# Designing a minibinder against a J domain-containing protein

The target was a J domain-containing protein from Roseibacillus persicicus.

Target sequence: MNHWEVLGIPVQLAVASAEVEAAFRVASEGAHPDAGGERGQFERLREAYDGLRDDYQRLEQWLRVHEVAVAHSGAVSEEVGGMFARVSEVLAGVDDWLGKGGAVSSALGKALWQKEGFAWKSRVEELLQEVNDWKERVTASFSKLEGQARLGEFEEALRVRGELGFLRKWKAQLQSCYGKLWEGLV

Starting binder: NKEELKALKEVLELLIKSLENFLKNYKHSDKDKQKLEKLIKRAKAALKDVEDSDGDDDDIEEFEEALEEILEDAGEFVRDYRRRNFR

Computed backbone of the complex, before any changes:
């Protein structure tokens, strides 16, 4: 039984998070304690909800329903490779900046170090915005992916899955980096 | 002392810009918006004090303390905001 069937909704990639939540709420009403209220029933509903509320996980589940094999990514696009390099450079730069803070011995040196820190923070903010914009463009294509699936075509869906995987990782790394920058500036 | 004052001014200017960008680029409750606007106002007042100063050593120490307090409060605000909104 796939996650959509567990929630009682049609298999659909382009579905709003609010619709998934509403379906979970309705299905949970049917999982009354009197009706066997066992952990297994609630756990299945919860797993279906968690798997469909997130765009990346919903795409993975959707590909599984269509029996599409998900291979490890081999080659990456120029766009992914470029962003990978930019994120790596910023993460390393912030780590180097943090390391220099321990050697600062004067008020002027501290202020100059703080100025450099704000420059790195601005760079991190730019990358976070670019990652978010990229994610929005990719998820806006989900309806198109559904159309392609009706023709038996999944090449673009597999590319999108790979991109969302990178975007999730980069967002986590950049948000951690942003926190480190604020902790250093304090 | 002129170099120190210039550097403090530049850090305050960057802090203000950073807080203004945070206000503009993220959604805020009315409560969070008011807190952020107060932080920006404090930073702008500190910047004005720096701009009006002759660079006396006692003034510079006072400005450094004010900057540290504003940075601590701003960092706490941003950390709390991120915990509530980004997990």
């Amino acid at each position: 039984m796939n996650h959509w069937e567990v929630l009682g909704i049609p298999v659909q990639l382009a579905v709003a998070s609010a619709e998934v939540e509403a379906a979970f709420r309705v299905a949970s009403e049917g999982a009354h304690p009197d009706a066997g209220g066992e952990r297994g029933q609630f756990e299945r509903l919860r797993e279906a909800y968690d798997g469909l509320r997130d765009d990346y996980q919903r795409l993975e589940q959707w590909l599984r329903v269509h029996e599409v094999a998900v291979a490890h990514s081999g080659a990456v696009s120029e766009e992914v490779g470029g962003m990978f390099a930019r994120v790596s450079e910023v993460l390393a730069g912030v780590d180097d900046w943090l390391g220099k803070g321990g050697a600062v011995s004067s008020a002027l040196g501290k202020a100059l170090w703080q100025k450099e820190g704000f420059a790195w923070k601005s760079r991190v903010e730019e990358l976070l915005q670019e990652v978010n914009d990229w994610k929005e463009r990719v998820t806006a294509s989900f309806s198109k992916l559904e159309g392609q699936a009706r023709l038996g075509e999944f090449e673009e869906a597999l590319r999108v899955r790979g991109e969302l995987g990178f975007l999730r990782k980069w967002k986590a790394q950049l948000q951690s980096c942003y926190g480190k920058l604020w902790e250093g500036l304090v | 002392n002129k170099e120190e004052l210039k550097a403090l001014k530049e850090v305050l200017e960057l802090l203000i810009k950073s807080l203004e960008n945070f206000l503009k680029n993220y959604k805020h409750s009315d409560k969070d918006k008011q807190k952020l606007e107060k932080l920006i106002k404090r930073a702008k007042a500190a910047l004005k004090d720096v701009e009006d100063s002759d660079g006396d050593d006692d003034d510079i120490e006072e400005f450094e303390e004010a900057l540290e307090e504003i940075l601590e409060d701003a960092g706490e605000f941003v950390r709390d905001y991120r915990r509530r909104n980004f997990r």

All structures and binding effects described here were predicted by computation, and none was measured in an experiment.

## Variant 1: E4D and A7V

With E4D and A7V, the binder performed about as well in silico as the starting design. Both changes lay in its first helix. Shortening Glu4 to aspartate loosened its contact with the target's Leu108, while valine at position 7 settled against the target's Leu108, Ala111 and Leu112, a hydrophobic patch that alanine had hardly reached. The binder's Leu19 also met the target's Trp182. Gains and losses may have cancelled, and neither change was kept.

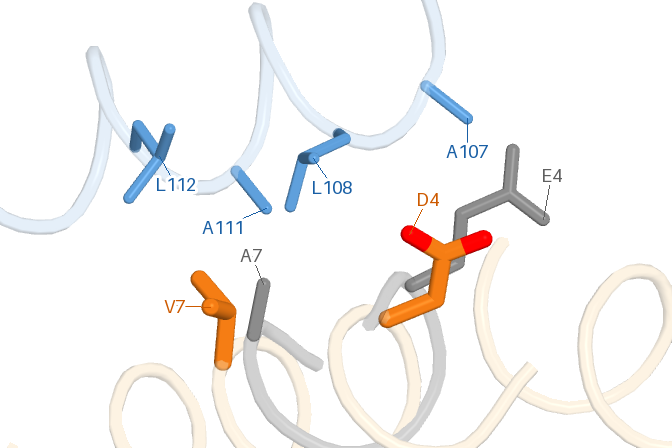
E4D and A7V near the target's Leu108, Ala111 and Leu112, with old side chains in gray, new ones in orange and target residues in blue. In every panel, a dashed line is a polar contact in that particular model; the text goes by what most predictions agree on, which may be fewer bonds.

## Variant 2: V11A and G75S

Combining V11A with G75S was predicted to impair binding severely, and no reliable bound arrangement emerged. In the starting design, Val11 of the first helix had nestled against the target's Ala111, Gln114 and Lys115, while Gly75 of the third helix had grazed the target's Trp182 and Val186. Alanine may have left a hollow, or serine may have brought a hydroxyl into greasy surroundings. Both changes were discarded.

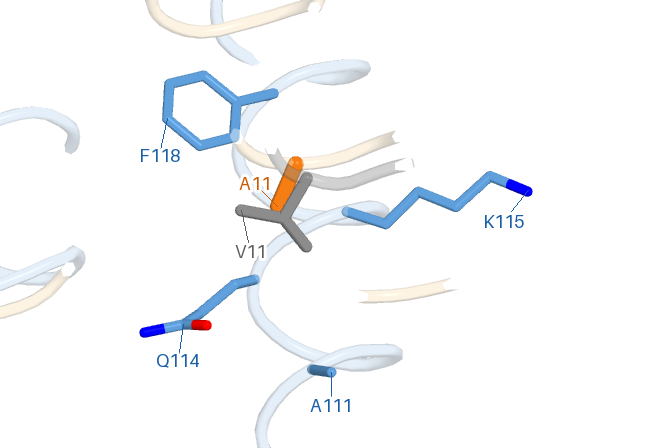
V11A beside the target's Ala111, Gln114, Lys115 and Phe118.

## Variant 3: E4A

On its own, E4A was expected to neither help nor hurt. Alanine rested against the target's Leu108 just as glutamate had, suggesting that this contact needed only the base of the side chain and not its charge. The starting design remained the best so far.

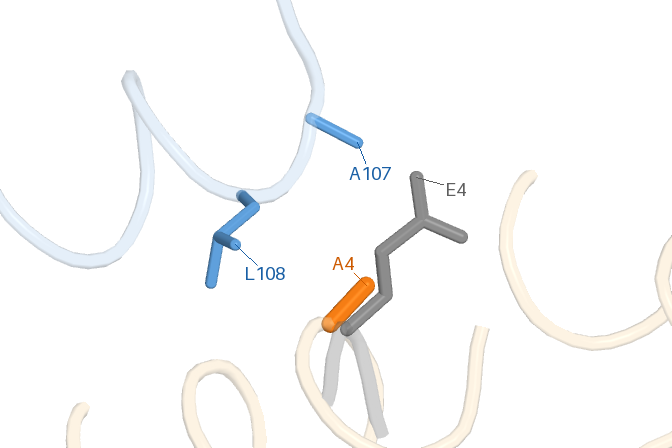
E4A next to the target's Ala107 and Leu108.

## Variant 4: N25E and L67A

The variant carrying N25E and L67A underperformed by a wide margin in silico and was dropped. In the first helix, Asn25 had made no lasting contact with the target, and glutamate only brushed the target's Gln129. In the third, alanine lost the faint contact between Leu67 and the target's Gln114. Such small differences hardly explained the result. Leu67 may have supported the binder's own core, but its role was not isolated.

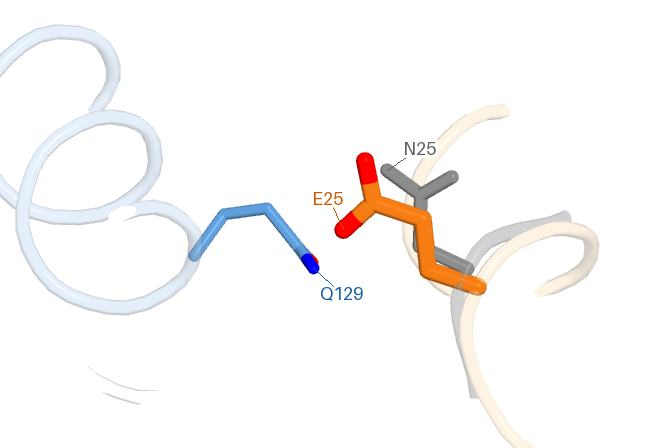
N25E near the target's Gln129.

## Variant 5: I16V and R79N

Together, I16V and R79N were predicted to improve binding. Position 16, in the first helix, stayed clear of the target before and after. In the third helix, Arg79 had found no stable partner, whereas the shorter, neutral asparagine lightly touched the target's Gly179, Trp182 and Glu183.

Elsewhere, the binder's Leu71 came to rest on the target's Leu185 and Val186, and the binder's Glu68 lost its salt bridge to the target's Lys110. The third helix may have found a better seat, though neither change could be credited alone. Both were carried forward in the new best design so far.

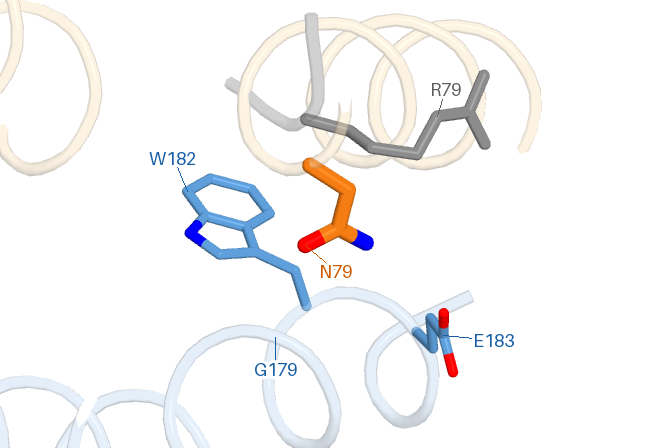
R79N facing the target's Gly179, Trp182 and Glu183.

## Variant 6: E72K

Reversing a charge in the third helix with E72K left predicted binding about the same. Glutamate and lysine both leaned on the target's Val186, probably through the hydrocarbon stretch that each has beneath its charged tip. The change was not adopted.

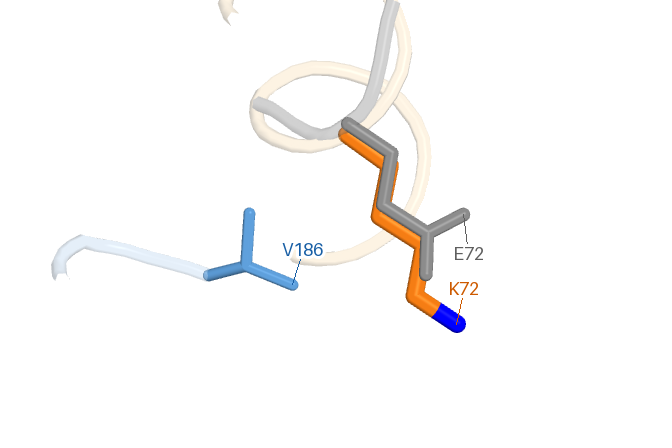
E72K alongside the target's Val186.

## Variant 7: L19Q

L19Q, in the first helix, roughly matched the best design so far in silico and was not kept. Leucine had only skimmed the target's Trp182, and the polar glutamine made no persistent contact.

Other contacts shifted without net benefit. The binder's Glu68 reached the target's Val186, its Leu71 reached the target's Phe118, and its Arg87 formed a backbone hydrogen bond to the target's Lys171. Meanwhile, the binder's Leu15 left the target's Trp182, and its Arg82 lost a hydrogen bond to the backbone of the target's Gln175.

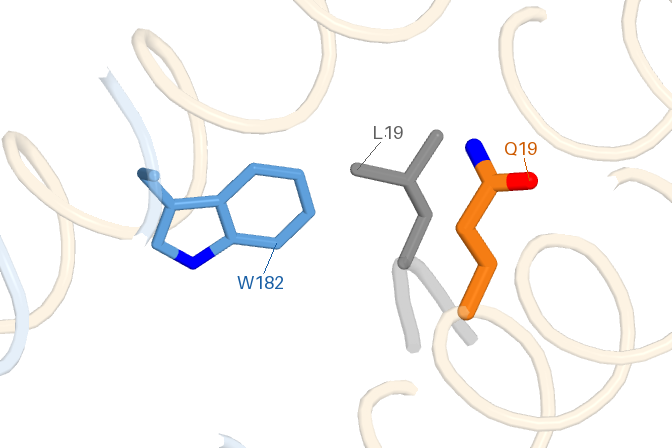
L19Q near the target's Trp182.

## Variant 8: L71H

L71H was expected to hurt binding badly. Like leucine, histidine at this third-helix position lay against the target's Leu185 and Val186. It also reached the target's Phe118 and hydrogen-bonded to the backbone of Leu185. In addition, the binder's Phe22 met the target's Tyr178, and its Glu68 regained the salt bridge to the target's Lys110.

The added contacts did not account for the decline. A rigid, polar ring may have suited this hydrophobic site less well than leucine, which stayed in place.

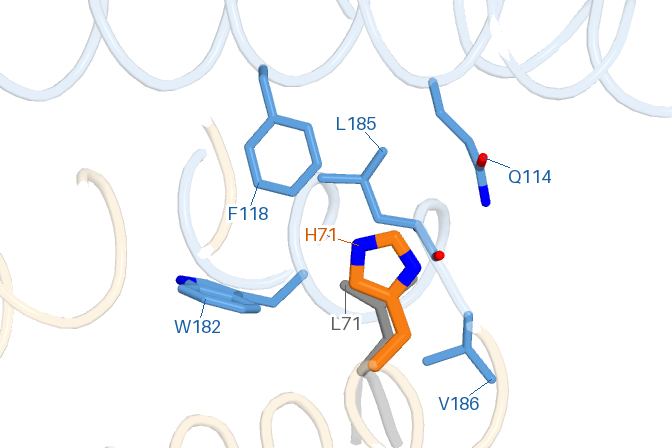
L71H among the target's Gln114, Phe118, Trp182, Leu185 and Val186.

## Variant 9: A7S and L14F

Pairing A7S with L14F in the first helix was predicted to impair binding greatly, leaving the binder's placement uncertain. Ala7 had sat at the fringe of the target's Leu108 and Ala111, and Leu14 had fitted against the target's Lys115 and Phe118. Serine is more polar than alanine and less favorable in a helix, while phenylalanine needs more room than leucine. Either could have contributed, and both were set aside.

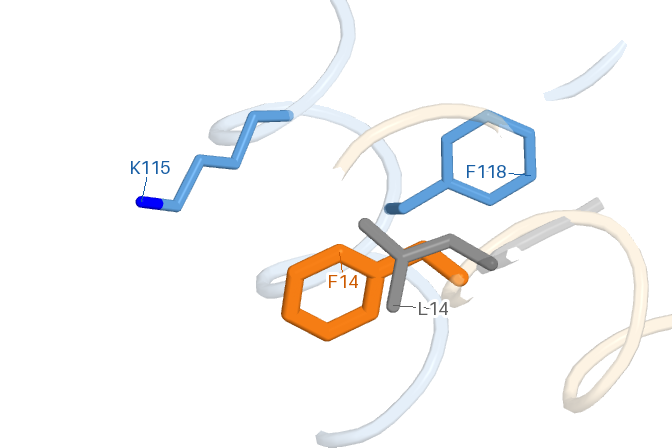
L14F beside the target's Lys115 and Phe118.

## Variant 10: L71Y

With L71Y, the binder underperformed heavily in silico, and no dependable complex was predicted. Tyrosine replaced the leucine that had rested on the target's Leu185 and Val186. Taken with the histidine result, this suggested that the site preferred an aliphatic side chain to a flat ring bearing a polar group. Leu71 was retained.

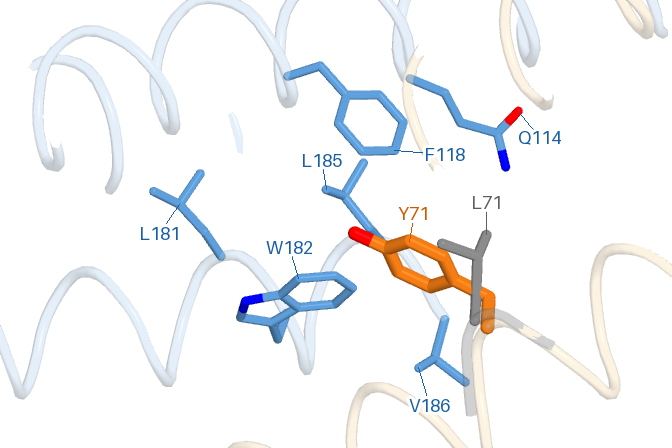
L71Y amid the target's Phe118, Trp182, Leu185 and Val186.

## Variant 11: G75A

The G75A variant outperformed the best design so far in silico and took its place. Glycine had made only glancing contact with the target's Trp182, whereas alanine set a methyl group against it. That methyl probably filled a small gap without introducing a polar group. Alanine also favors helices more than glycine does, so it may have steadied the binder's third helix.

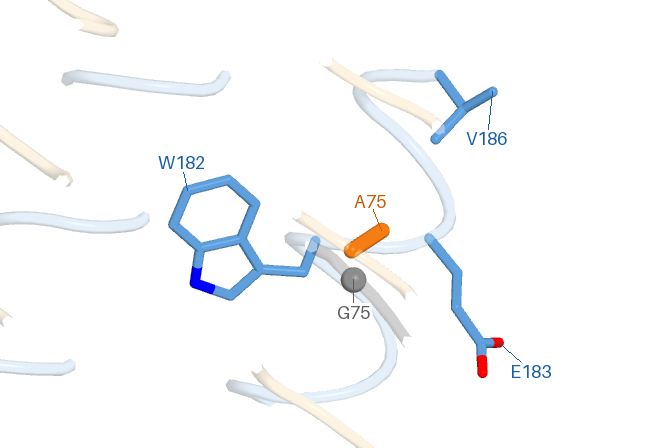
G75A by the target's Trp182, Glu183 and Val186.

## Variant 12: E72K and V78I

Adding E72K and V78I to the third helix made no clear difference to predicted binding. Lysine touched the target's Val186 more lightly than glutamate had, and isoleucine covered the target's Tyr178 and Trp182 as valine had. The binder's Asn79 also settled against the target's Gly179. With no net gain, the pair was not carried forward.

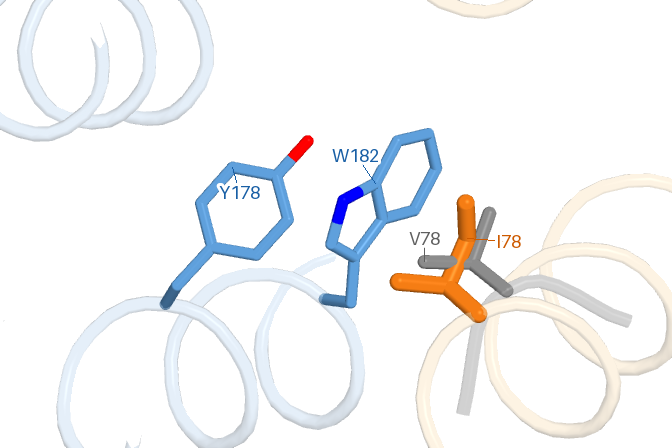
V78I against the target's Tyr178 and Trp182.

## Variant 13: D59A

D59A was computed to be about neutral for binding. Neither aspartate nor alanine at this third-helix position engaged the target, so removing the charge presumably mattered little to the interface. Asp59 stayed.

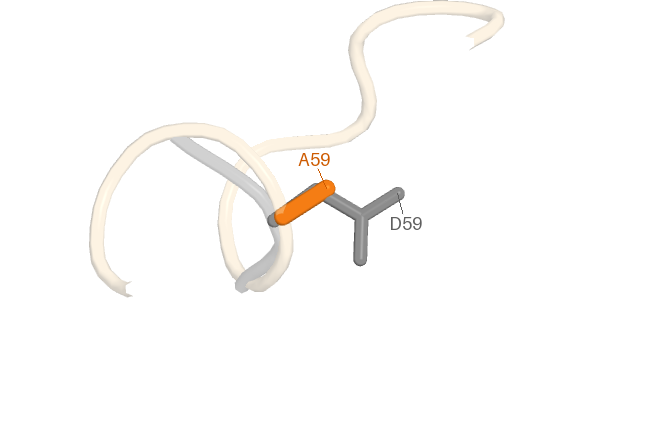
D59A, with no target residue close enough to be drawn.

## Variant 14: V78I

Tested alone, V78I finished about level with the best design so far in silico. Both branched, hydrophobic side chains lay against the aromatic rings of the target's Tyr178 and Trp182. The site apparently had room for the extra carbon but little use for it, and valine was kept.

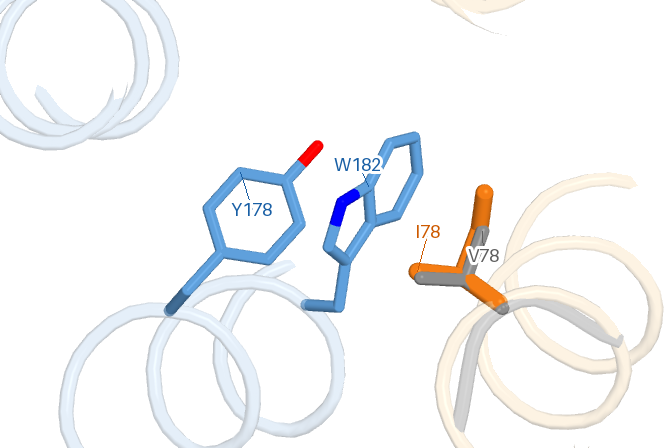
V78I next to the target's Tyr178 and Trp182.

## Variant 15: I70L and F86L

Predicted binding hardly moved with I70L and F86L. Position 70, in the third helix, remained out of contact with the target. In the binder's tail, leucine rested on the target's Gln175 as Phe86 had, suggesting that a ring was unnecessary there. The binder's Asn79 gained contact with the target's Gly179, and its Arg87 no longer sat near the like charge of the target's Arg53. Even so, the changes offered no advantage and were left out.

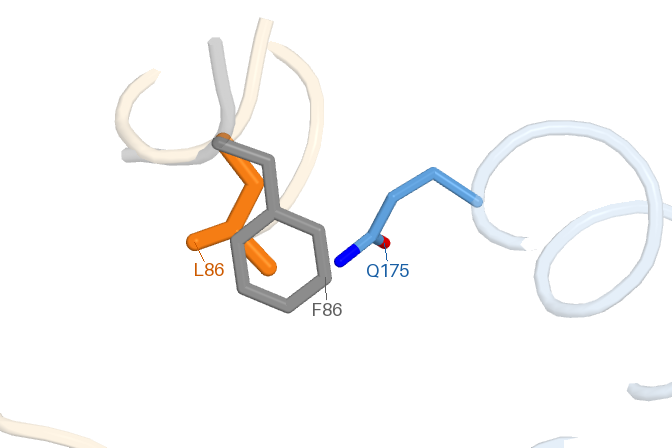
F86L beside the target's Gln175.

## Variant 16: L14F

By itself, L14F was expected to hurt binding. Phenylalanine touched the same target residues as leucine, Lys115 and Phe118, so lost partners did not explain the drop. Its larger, stiffer side chain may have fitted less comfortably. This was consistent with L14F contributing to the steeper fall in variant 9, although that variant also carried A7S and lacked G75A. Leu14 was retained.

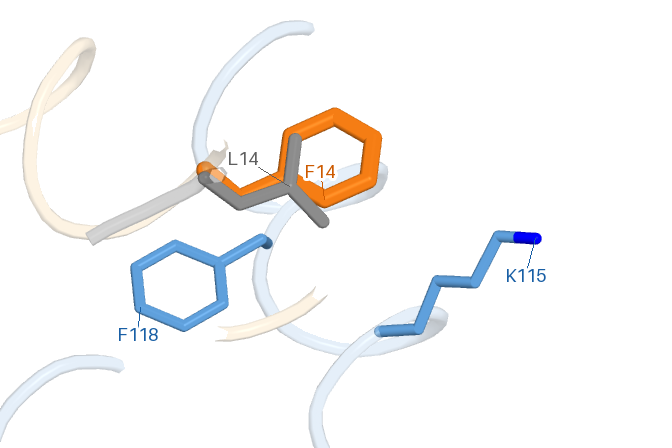
L14F against the target's Lys115 and Phe118.

## Variant 17: E72K

E72K, now made alone in the design containing Ala75, was expected to have little effect on binding. Lysine preserved glutamate's contact with the target's Val186, again suggesting that the sign of the charge mattered little here. The best design so far was unchanged.

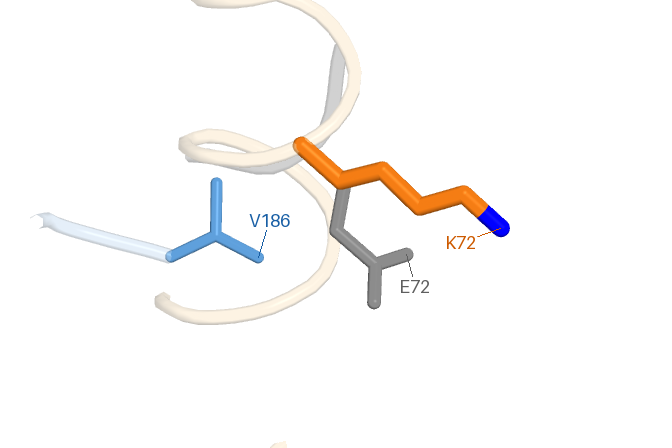
E72K next to the target's Val186.

## Variant 18: A74R

A74R was predicted to impair binding drastically, and the binder could not be placed on the target with confidence. Ala74, in the third helix, had sat directly against the target's Trp182. A long arginine probably could not fit in that space, and its positive charge may also have been unwelcome near the target's Lys121. The change was rejected.

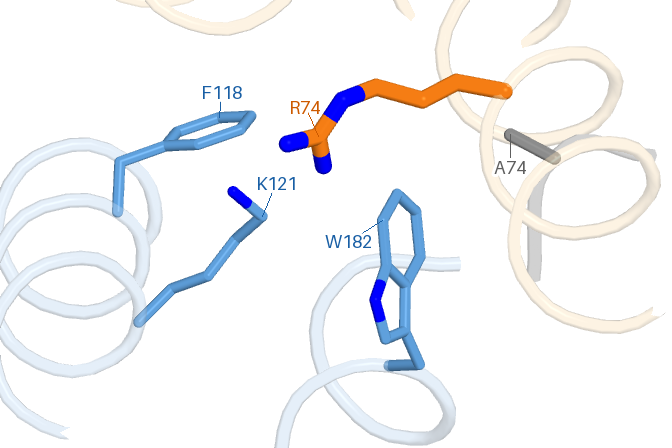
A74R near the target's Phe118, Lys121 and Trp182.

## The resulting design

The best design overall came from variant 11 and carried I16V, G75A and R79N. It far outperformed the starting design in silico, and its interface was predicted with confidence.

Final binder: NKEELKALKEVLELLVKSLENFLKNYKHSDKDKQKLEKLIKRAKAALKDVEDSDGDDDDIEEFEEALEEILEDAAEFVNDYRRRNFR

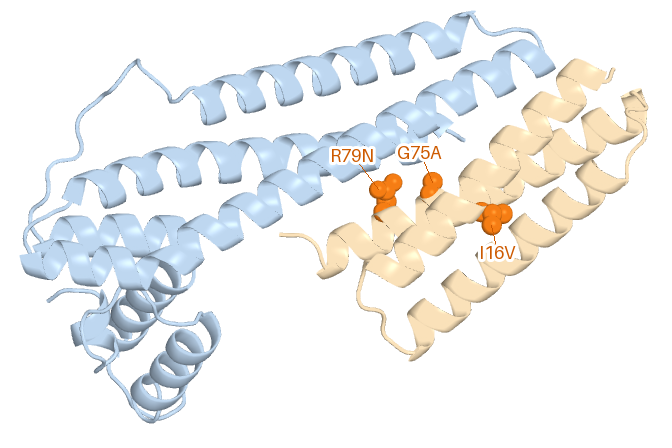
The final complex, with the target in pale blue, the binder in pale orange and the side chains that differ from the start as orange spheres.

## What this target wants from a binder

The predictions favored a binder that covered the target's Phe118, Trp182 and their neighbors with closely fitting nonpolar side chains. In the binder's first helix, Val11 met the target's Ala111 and Gln114, while Leu14 and Leu15 lay against the target's Phe118. In the third helix, the preference was for leucine at 71 against the target's Leu185 and Val186, alanine at 74 and 75 against Trp182, and valine or isoleucine at 78 against Tyr178 and Trp182.

Polar contacts completed the modelled interface, although their individual worth was not isolated. The binder's Glu10 formed a salt bridge with the target's Lys115, and the binder's Ser18, Asn79 and Arg82 hydrogen-bonded to the target's Lys121, Glu183 and Gln175 backbone, respectively. Binder positions 4, 19, 59, 70, 72 and 86 tolerated the substitutions tried.

The predictions argued against phenylalanine at binder position 14, histidine or tyrosine at 71, and arginine at 74. They also disfavored V11A with G75S and N25E with L67A, though only as pairs. Overall, they favored small or aliphatic side chains sized to the space around the target's aromatic rings, even where a bulkier residue offered more contacts.